Engineer: The target is ribosomal protein uL14 from Fusobacterium nucleatum subsp. nucleatum: MVQQQTILNVADNSGAKKLMVIRVLGGSRKRFGKIGDIVVASVKEAIPGGNVKKGDIVKAVIVRTRKETRRDDGSYIKFDDNAGVVINNNNEPRATRIFGPVARELRARNFMKILSLAIEVI

The starting design is a 66-residue minibinder: DDDDDDIIFDAARRAARLARRAREYRDDPDYRDYRESVYIIVPDGGRRFRLRIRIRNGAVSARFRQ

Predicted structure:
Amino acid sequence: MVQQQTILNVADNSGAKKLMVIRVLGGSRKRFGKIGDIVVASVKEAIPGGNVKKGDIVKAVIVRTRKETRRDDGSYIKFDDNAGVVINNNNEPRATRIFGPVARELRARNFMKILSLAIEVI
Amino acid sequence: DDDDDDIIFDAARRAARLARRAREYRDDPDYRDYRESVYIIVPDGGRRFRLRIRIRNGAVSARFRQ
Repeated sequence: MVQQQTILNVADNSGAKKLMVIRVLGGSRKRFGKIGDIVVASVKEAIPGGNVKKGDIVKAVIVRTRKETRRDDGSYIKFDDNAGVVINNNNEPRATRIFGPVARELRARNFMKILSLAIEVI
Repeated sequence: DDDDDDIIFDAARRAARLARRAREYRDDPDYRDYRESVYIIVPDGGRRFRLRIRIRNGAVSARFRQ
């Protein structure tokens, strides 16, 4: 379950490796983030010499969760990690590559660039 | 049951596509030690069928269990 203090793996080549969720966006009472939600996060781990540094505050979209996501057909999807993709203020990825699969629920939130860059949409 | 078969067939098709695309990244250092599993869970009465799609080092496999 993604919430404040959750650690996200970064699923892109932005230079960030781990994020800690500060806040889930989408309302003053929103506590839990699901696939397609945007979070404000601090960078907890980054590649040396990259454009993104430890301590930077970034926005990210949740692309995978360990917690099951229920689908309209009655099936569920889950992953072995919680993962995010770093985005800019236009909600576009800052990176040029997305690592691993992403959940199709991103389509309903119009993250079409992330979907096009991912190795597979599941 | 026919709807369940459609879900499983779609998941298998996506796993095959993922396997083809993962080969393009086999020598990529970012994927060398990359591991991930995707679980598609289909409830059927009181039971849950699970498809696990496993990604490891540019290779993909899929397994079903009840």

Where does it sit?

Analyst: Its first strand pairs with the target's Tyr76 to Asp80 stretch. Its first helix lies along the target's tail, Ile119 to Ile122, and its second meets target Arg97 and Phe99. These complexes are modelled, and every binding outcome is a prediction, not a measurement.

Engineer: The first trial makes binder mutations E36Q and R48P. Glu36 forms a salt bridge with target Arg64, and Arg48 with target Glu68. Does this enhance binding?

Analyst: No, it reduces predicted binding. Gln36 hydrogen-bonds to target Arg64, Asp80 and Asp81, but Pro48 loses its bridge. Proline lacks a backbone NH, so it may also disrupt the binder's second strand.

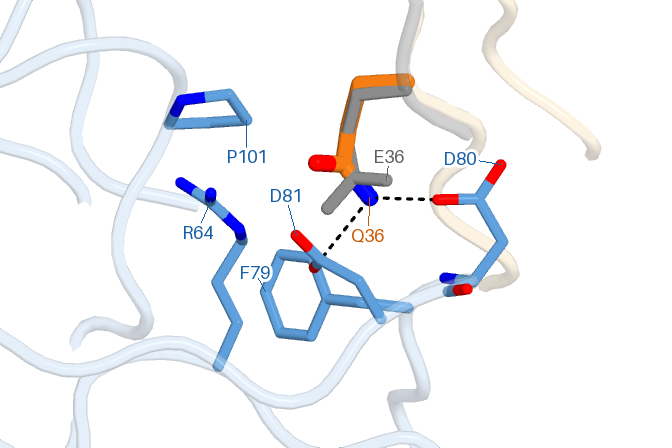
E36Q beside target Arg64, Asp80 and Asp81, with the old side chain gray, the new orange and target residues blue. The close-ups each come from a single predicted structure, whose polar contacts are dashed; the text follows the consensus of the predictions, so the two can differ.

Engineer: Binder Arg14 touches the target's Glu120 to Ile122, and Asp30 bridges to target Arg97. Is R14I with D30V stronger or weaker than the start?

Analyst: Weaker, as modelled. Ile14 rests against target Glu120 and Val30 against Phe99, but both salt bridges and a backbone hydrogen bond disappear. Nonpolar contact probably cannot replace them.

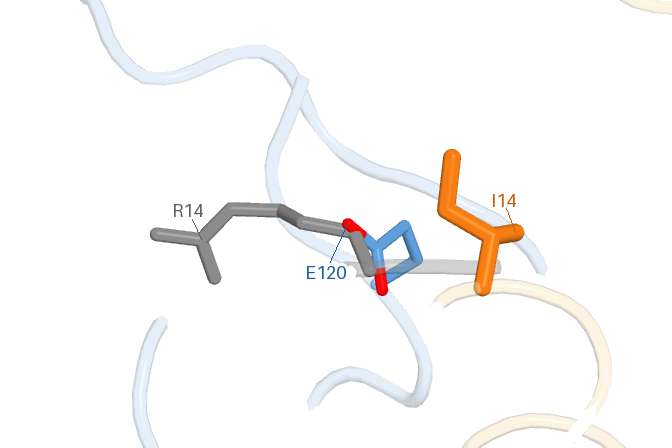
R14I near target Glu120, with the old binder overlaid on the new pose.

Engineer: Binder Val42 and Ile53 only graze target Ser75 and Ile122, respectively. Would you keep V42H with I53M or drop it?

Analyst: Drop it; predicted binding suffers badly. No reliable complex emerges, so contacts cannot explain it. Both old residues are beta-branched, which suits strands, and may support the fold.

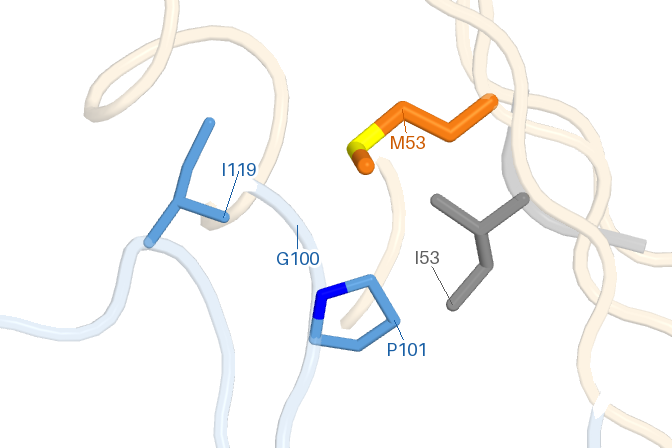
I53M near target Gly100, Pro101 and Ile119, with the old binder overlaid on the new pose.

Engineer: Binder Tyr25 lies against target Ile119, and Ser37 hydrogen-bonds to target Asp80. What happens with Y25R and S37T?

Analyst: Predicted binding improves, making this the current lead. Arg25 still touches Ile119, Thr37 keeps the backbone pairing, and binder Arg21 gains a bridge to target Glu120. Threonine may steady the strand, though neither mutation can be credited alone.

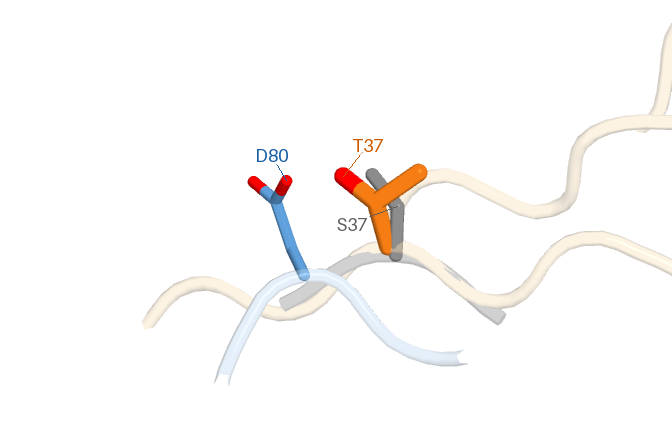
S37T beside target Asp80.

Engineer: That Arg25 also sits near the target's like-charged Arg97, while binder Arg35 has no lasting partner. R25V with R35I: keep or toss?

Analyst: Toss; computed binding worsens. Val25 hardly reaches target Ile119, Ile35 finds no partner, and binder Arg21 loses its bridge. The shorter reach may cost more than removing the repulsion saves.

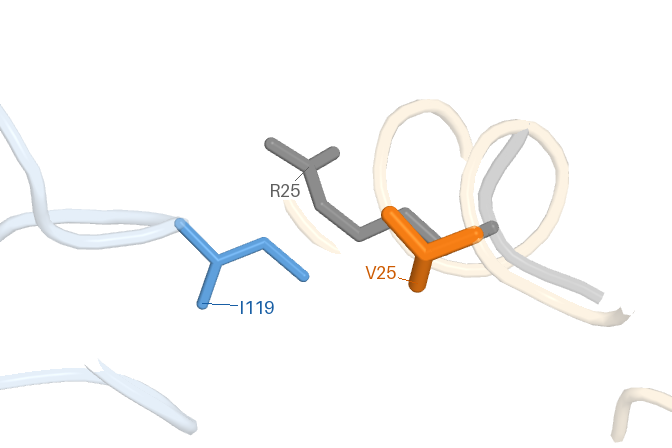
R25V beside target Ile119.

Engineer: Binder Asp6 and Arg23 make no consistent target contact. Does D6A with R23A enhance binding?

Analyst: No, predicted binding is essentially unaltered, so the current lead stays. Neither alanine engages the target, suggesting these helix positions contribute little.

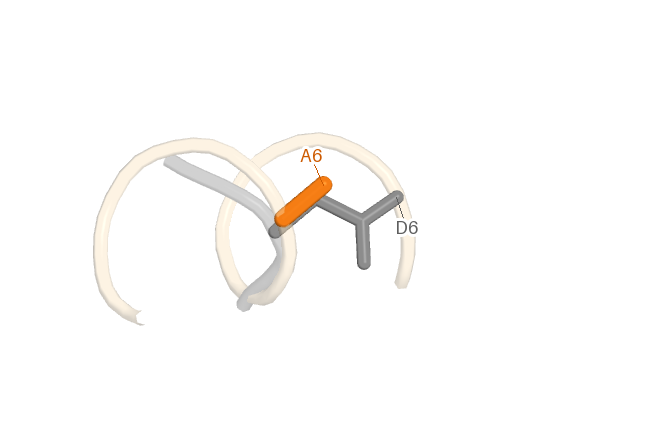
D6A, with no target residue close enough to draw.

Engineer: Next come D2P and E36Q. Binder Asp2 is off the interface, while Glu36 bridges to target Arg64 but sits near Asp81. Stronger or weaker than the current lead?

Analyst: Stronger in the prediction, and both carry forward. Pro2 stays clear of the target, while Gln36 hydrogen-bonds to its Arg64, Asp80 and Asp81. A neutral amide plausibly suits this patch of mixed charges. That points to R48P as the first trial's problem, although the partner mutation and background both differ.

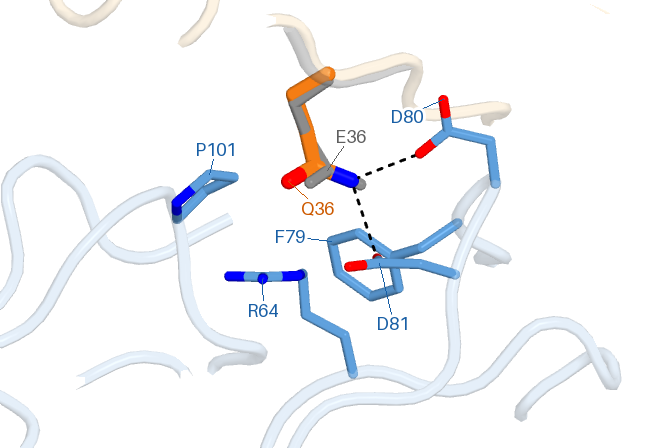
E36Q among target Arg64, Phe79, Asp80, Asp81 and Pro101.

Engineer: Binder Ile7 rests on target Asp73 and Ser75, and Asp10 pairs with target Arg104. Would you keep I7Y with D10E?

Analyst: Drop it; expected binding falls sharply. Tyr7 hydrogen-bonds to Asp73, but Glu10 misses Arg104, and binder Leu18 leaves target Pro101 and Ile119. The larger side chains may shift the helix.

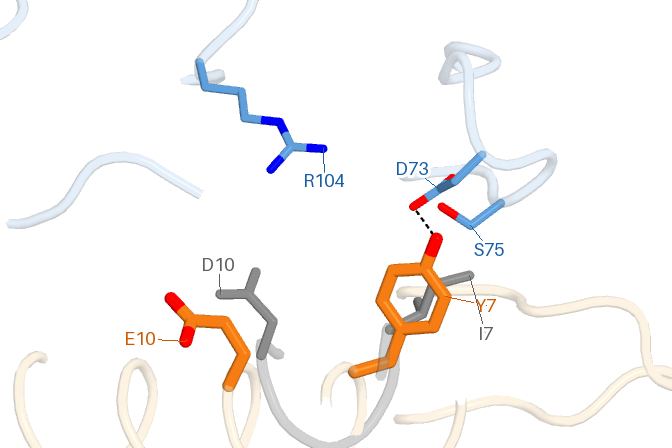
I7Y and D10E with target Asp73, Ser75 and Arg104.

Engineer: What happens if we go with I7R and R14K? That replaces the same Ile7, plus Arg14, which hydrogen-bonds to target Val121's backbone.

Analyst: Modelled binding gets much weaker. Arg7 bonds to target Asp73's backbone, but Lys14 loses the Val121 bond and sits near target Arg71 and Arg104. Binder Asp10 loses its bridge too. Added positive charge may be unwelcome here.

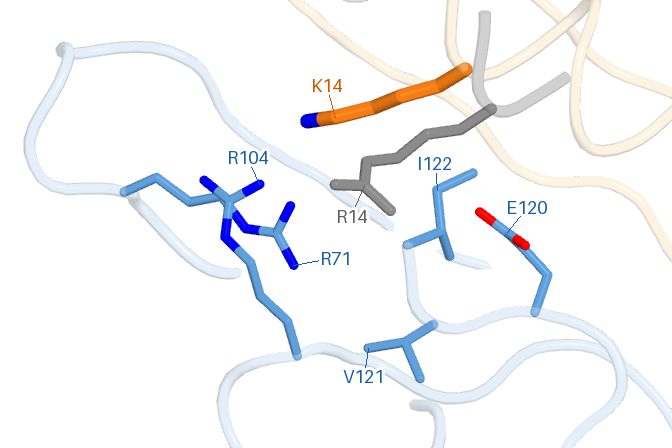
R14K with target Arg71, Arg104 and Glu120 to Ile122.

Engineer: Binder Tyr39 pairs with target Lys78, and Leu51 brushes target Ile122. Y39W with L51K: keep or toss?

Analyst: Toss; predicted binding worsens greatly. Trp39 preserves the pairing and Lys51 has no stable target contact, so the interface explains little. Replacing leucine with a charge might unsettle the binder's own packing.

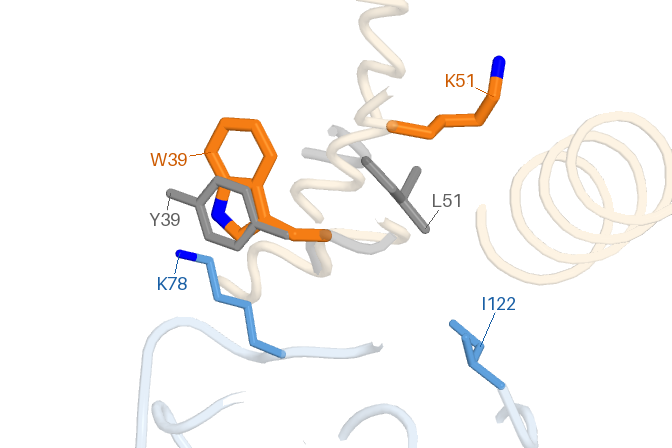
Y39W and L51K with target Lys78 and Ile122.

Engineer: Y39R with V42Q changes that same tyrosine and the valine skimming target Ser75. Does it enhance binding?

Analyst: No, it greatly reduces predicted binding, leaving no trustworthy pose to inspect. Arginine might repel target Lys78, or the strand may need Val42, since both trials replacing it end this way.

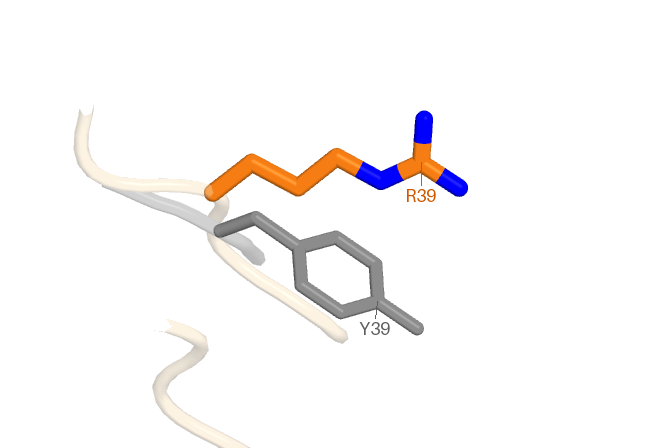
Y39R, with the old binder overlaid on the new pose and no target residue close enough to draw.

Engineer: Binder Leu18 touches target Pro101, Ile119 and Glu120, and Ile7 still meets Asp73 and Ser75. Is I7N with L18Y stronger or weaker?

Analyst: Far weaker, as computed. Asn7 hydrogen-bonds to target Asp73 and Tyr18 to Gly100's backbone, but binder Asp10 and Arg14 lose their links to target Arg104 and Val121. The new bonds may come at the expense of the helix's placement.

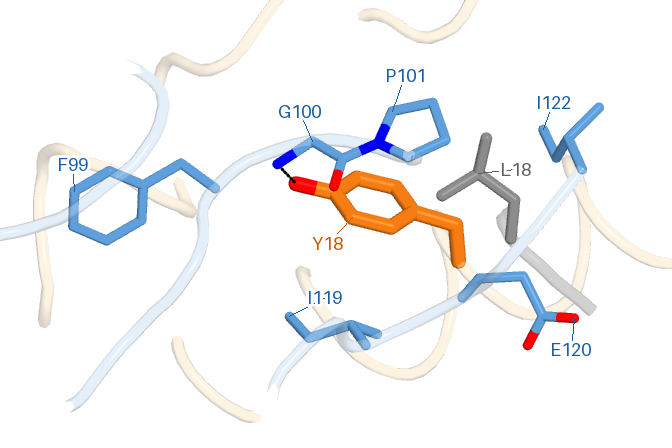
L18Y among target Gly100, Pro101, Ile119 and Glu120.

Engineer: Binder Ala22 scarcely reaches target Ile119, and Tyr34 lies on target Gly100. Would you keep A22L with Y34L?

Analyst: Keep it; predicted binding improves slightly, so it becomes the current lead. Leu22 packs against Ile119, and Leu34 covers target Phe99 as well as Gly100. Binder Arg48 also regains its bridge to target Glu68. Better nonpolar fit at either position could explain the gain.

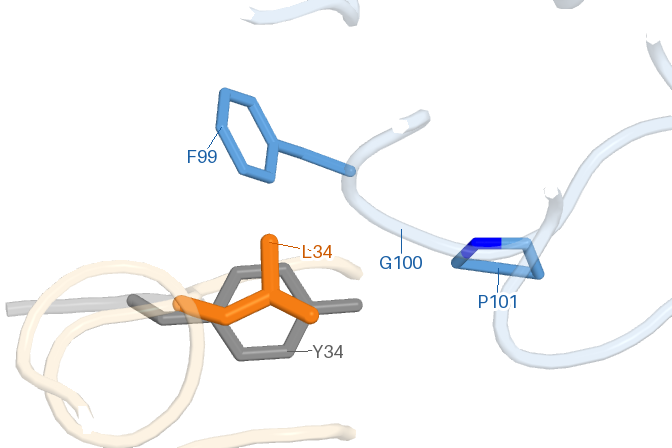
Y34L beside target Phe99, Gly100 and Pro101.

Engineer: What happens with L18M and R48P? Binder Leu18 now touches target Ile119 and Glu120, and Arg48 holds that bridge.

Analyst: Binding is predicted to weaken. Met18 trades Ile119 for target Pro101, binder Leu22 also loses Ile119, and Pro48 forfeits the bridge. Proline is again suspect, but the lost packing may contribute.

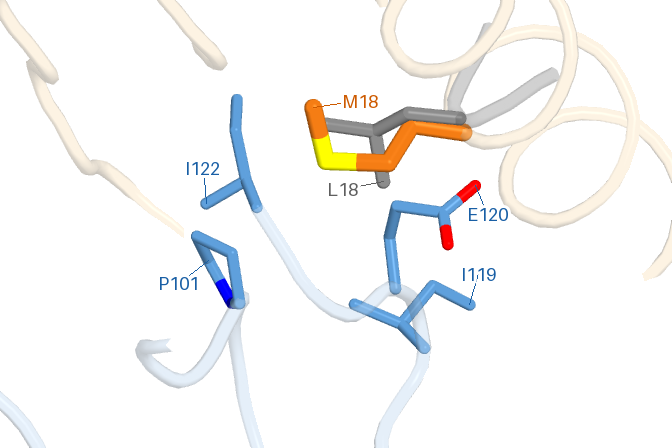
L18M with target Pro101, Ile119, Glu120 and Ile122.

Engineer: Binder Asp3 and Ala59 have no regular target partners. D3L with A59R: keep or toss?

Analyst: Either. Predicted binding is about the same, and the current lead stays. Leu3 just grazes target Asp73 and Arg59 engages nothing on the target, so both are probably peripheral.

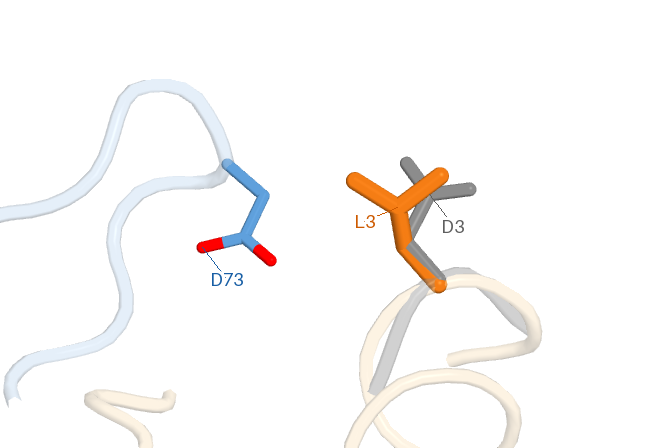
D3L near target Asp73.

Engineer: Which design comes out best?

Analyst: The one carrying D2P, A22L, Y25R, Y34L, E36Q and S37T. Its interface is confidently modelled, and it is predicted to bind far better than the start: DPDDDDIIFDAARRAARLARRLRERRDDPDYRDLRQTVYIIVPDGGRRFRLRIRIRNGAVSARFRQ

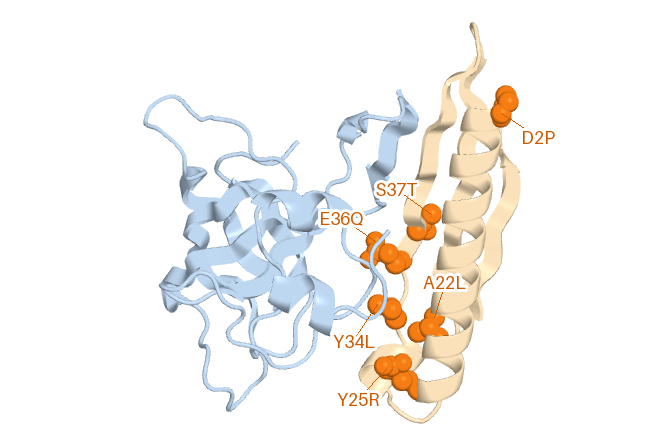
The final complex, with the target pale blue, the binder pale orange and changed side chains as orange spheres.

Engineer: So what does this target want from a binder?

Analyst: The predictions favor a strand whose positions 37, 39 and 41 pair with the backbone of target Asp80, Lys78 and Tyr76, with nonpolar Val38 against target Ile77 and Phe79. A neutral amide at binder position 36 appears to suit the neighboring charges.

They also favor leucines at binder positions 18, 22 and 34 to cover target Ile119 and Phe99. Complementary charges surround these: binder Asp10 meets target Arg104, Asp28 and Asp30 meet Arg97, arginines 14, 17 and 21 meet Glu120, and Arg48 meets Glu68.

They disfavor proline at binder position 48 and variants replacing Ile7, Arg14, Leu18 or the strand residues Tyr39, Val42, Leu51 and Ile53. Those mutations come in pairs, so individual blame is uncertain. Still, light target contact does not make a residue safe to change, and a new hydrogen bond may not repay the contacts it displaces.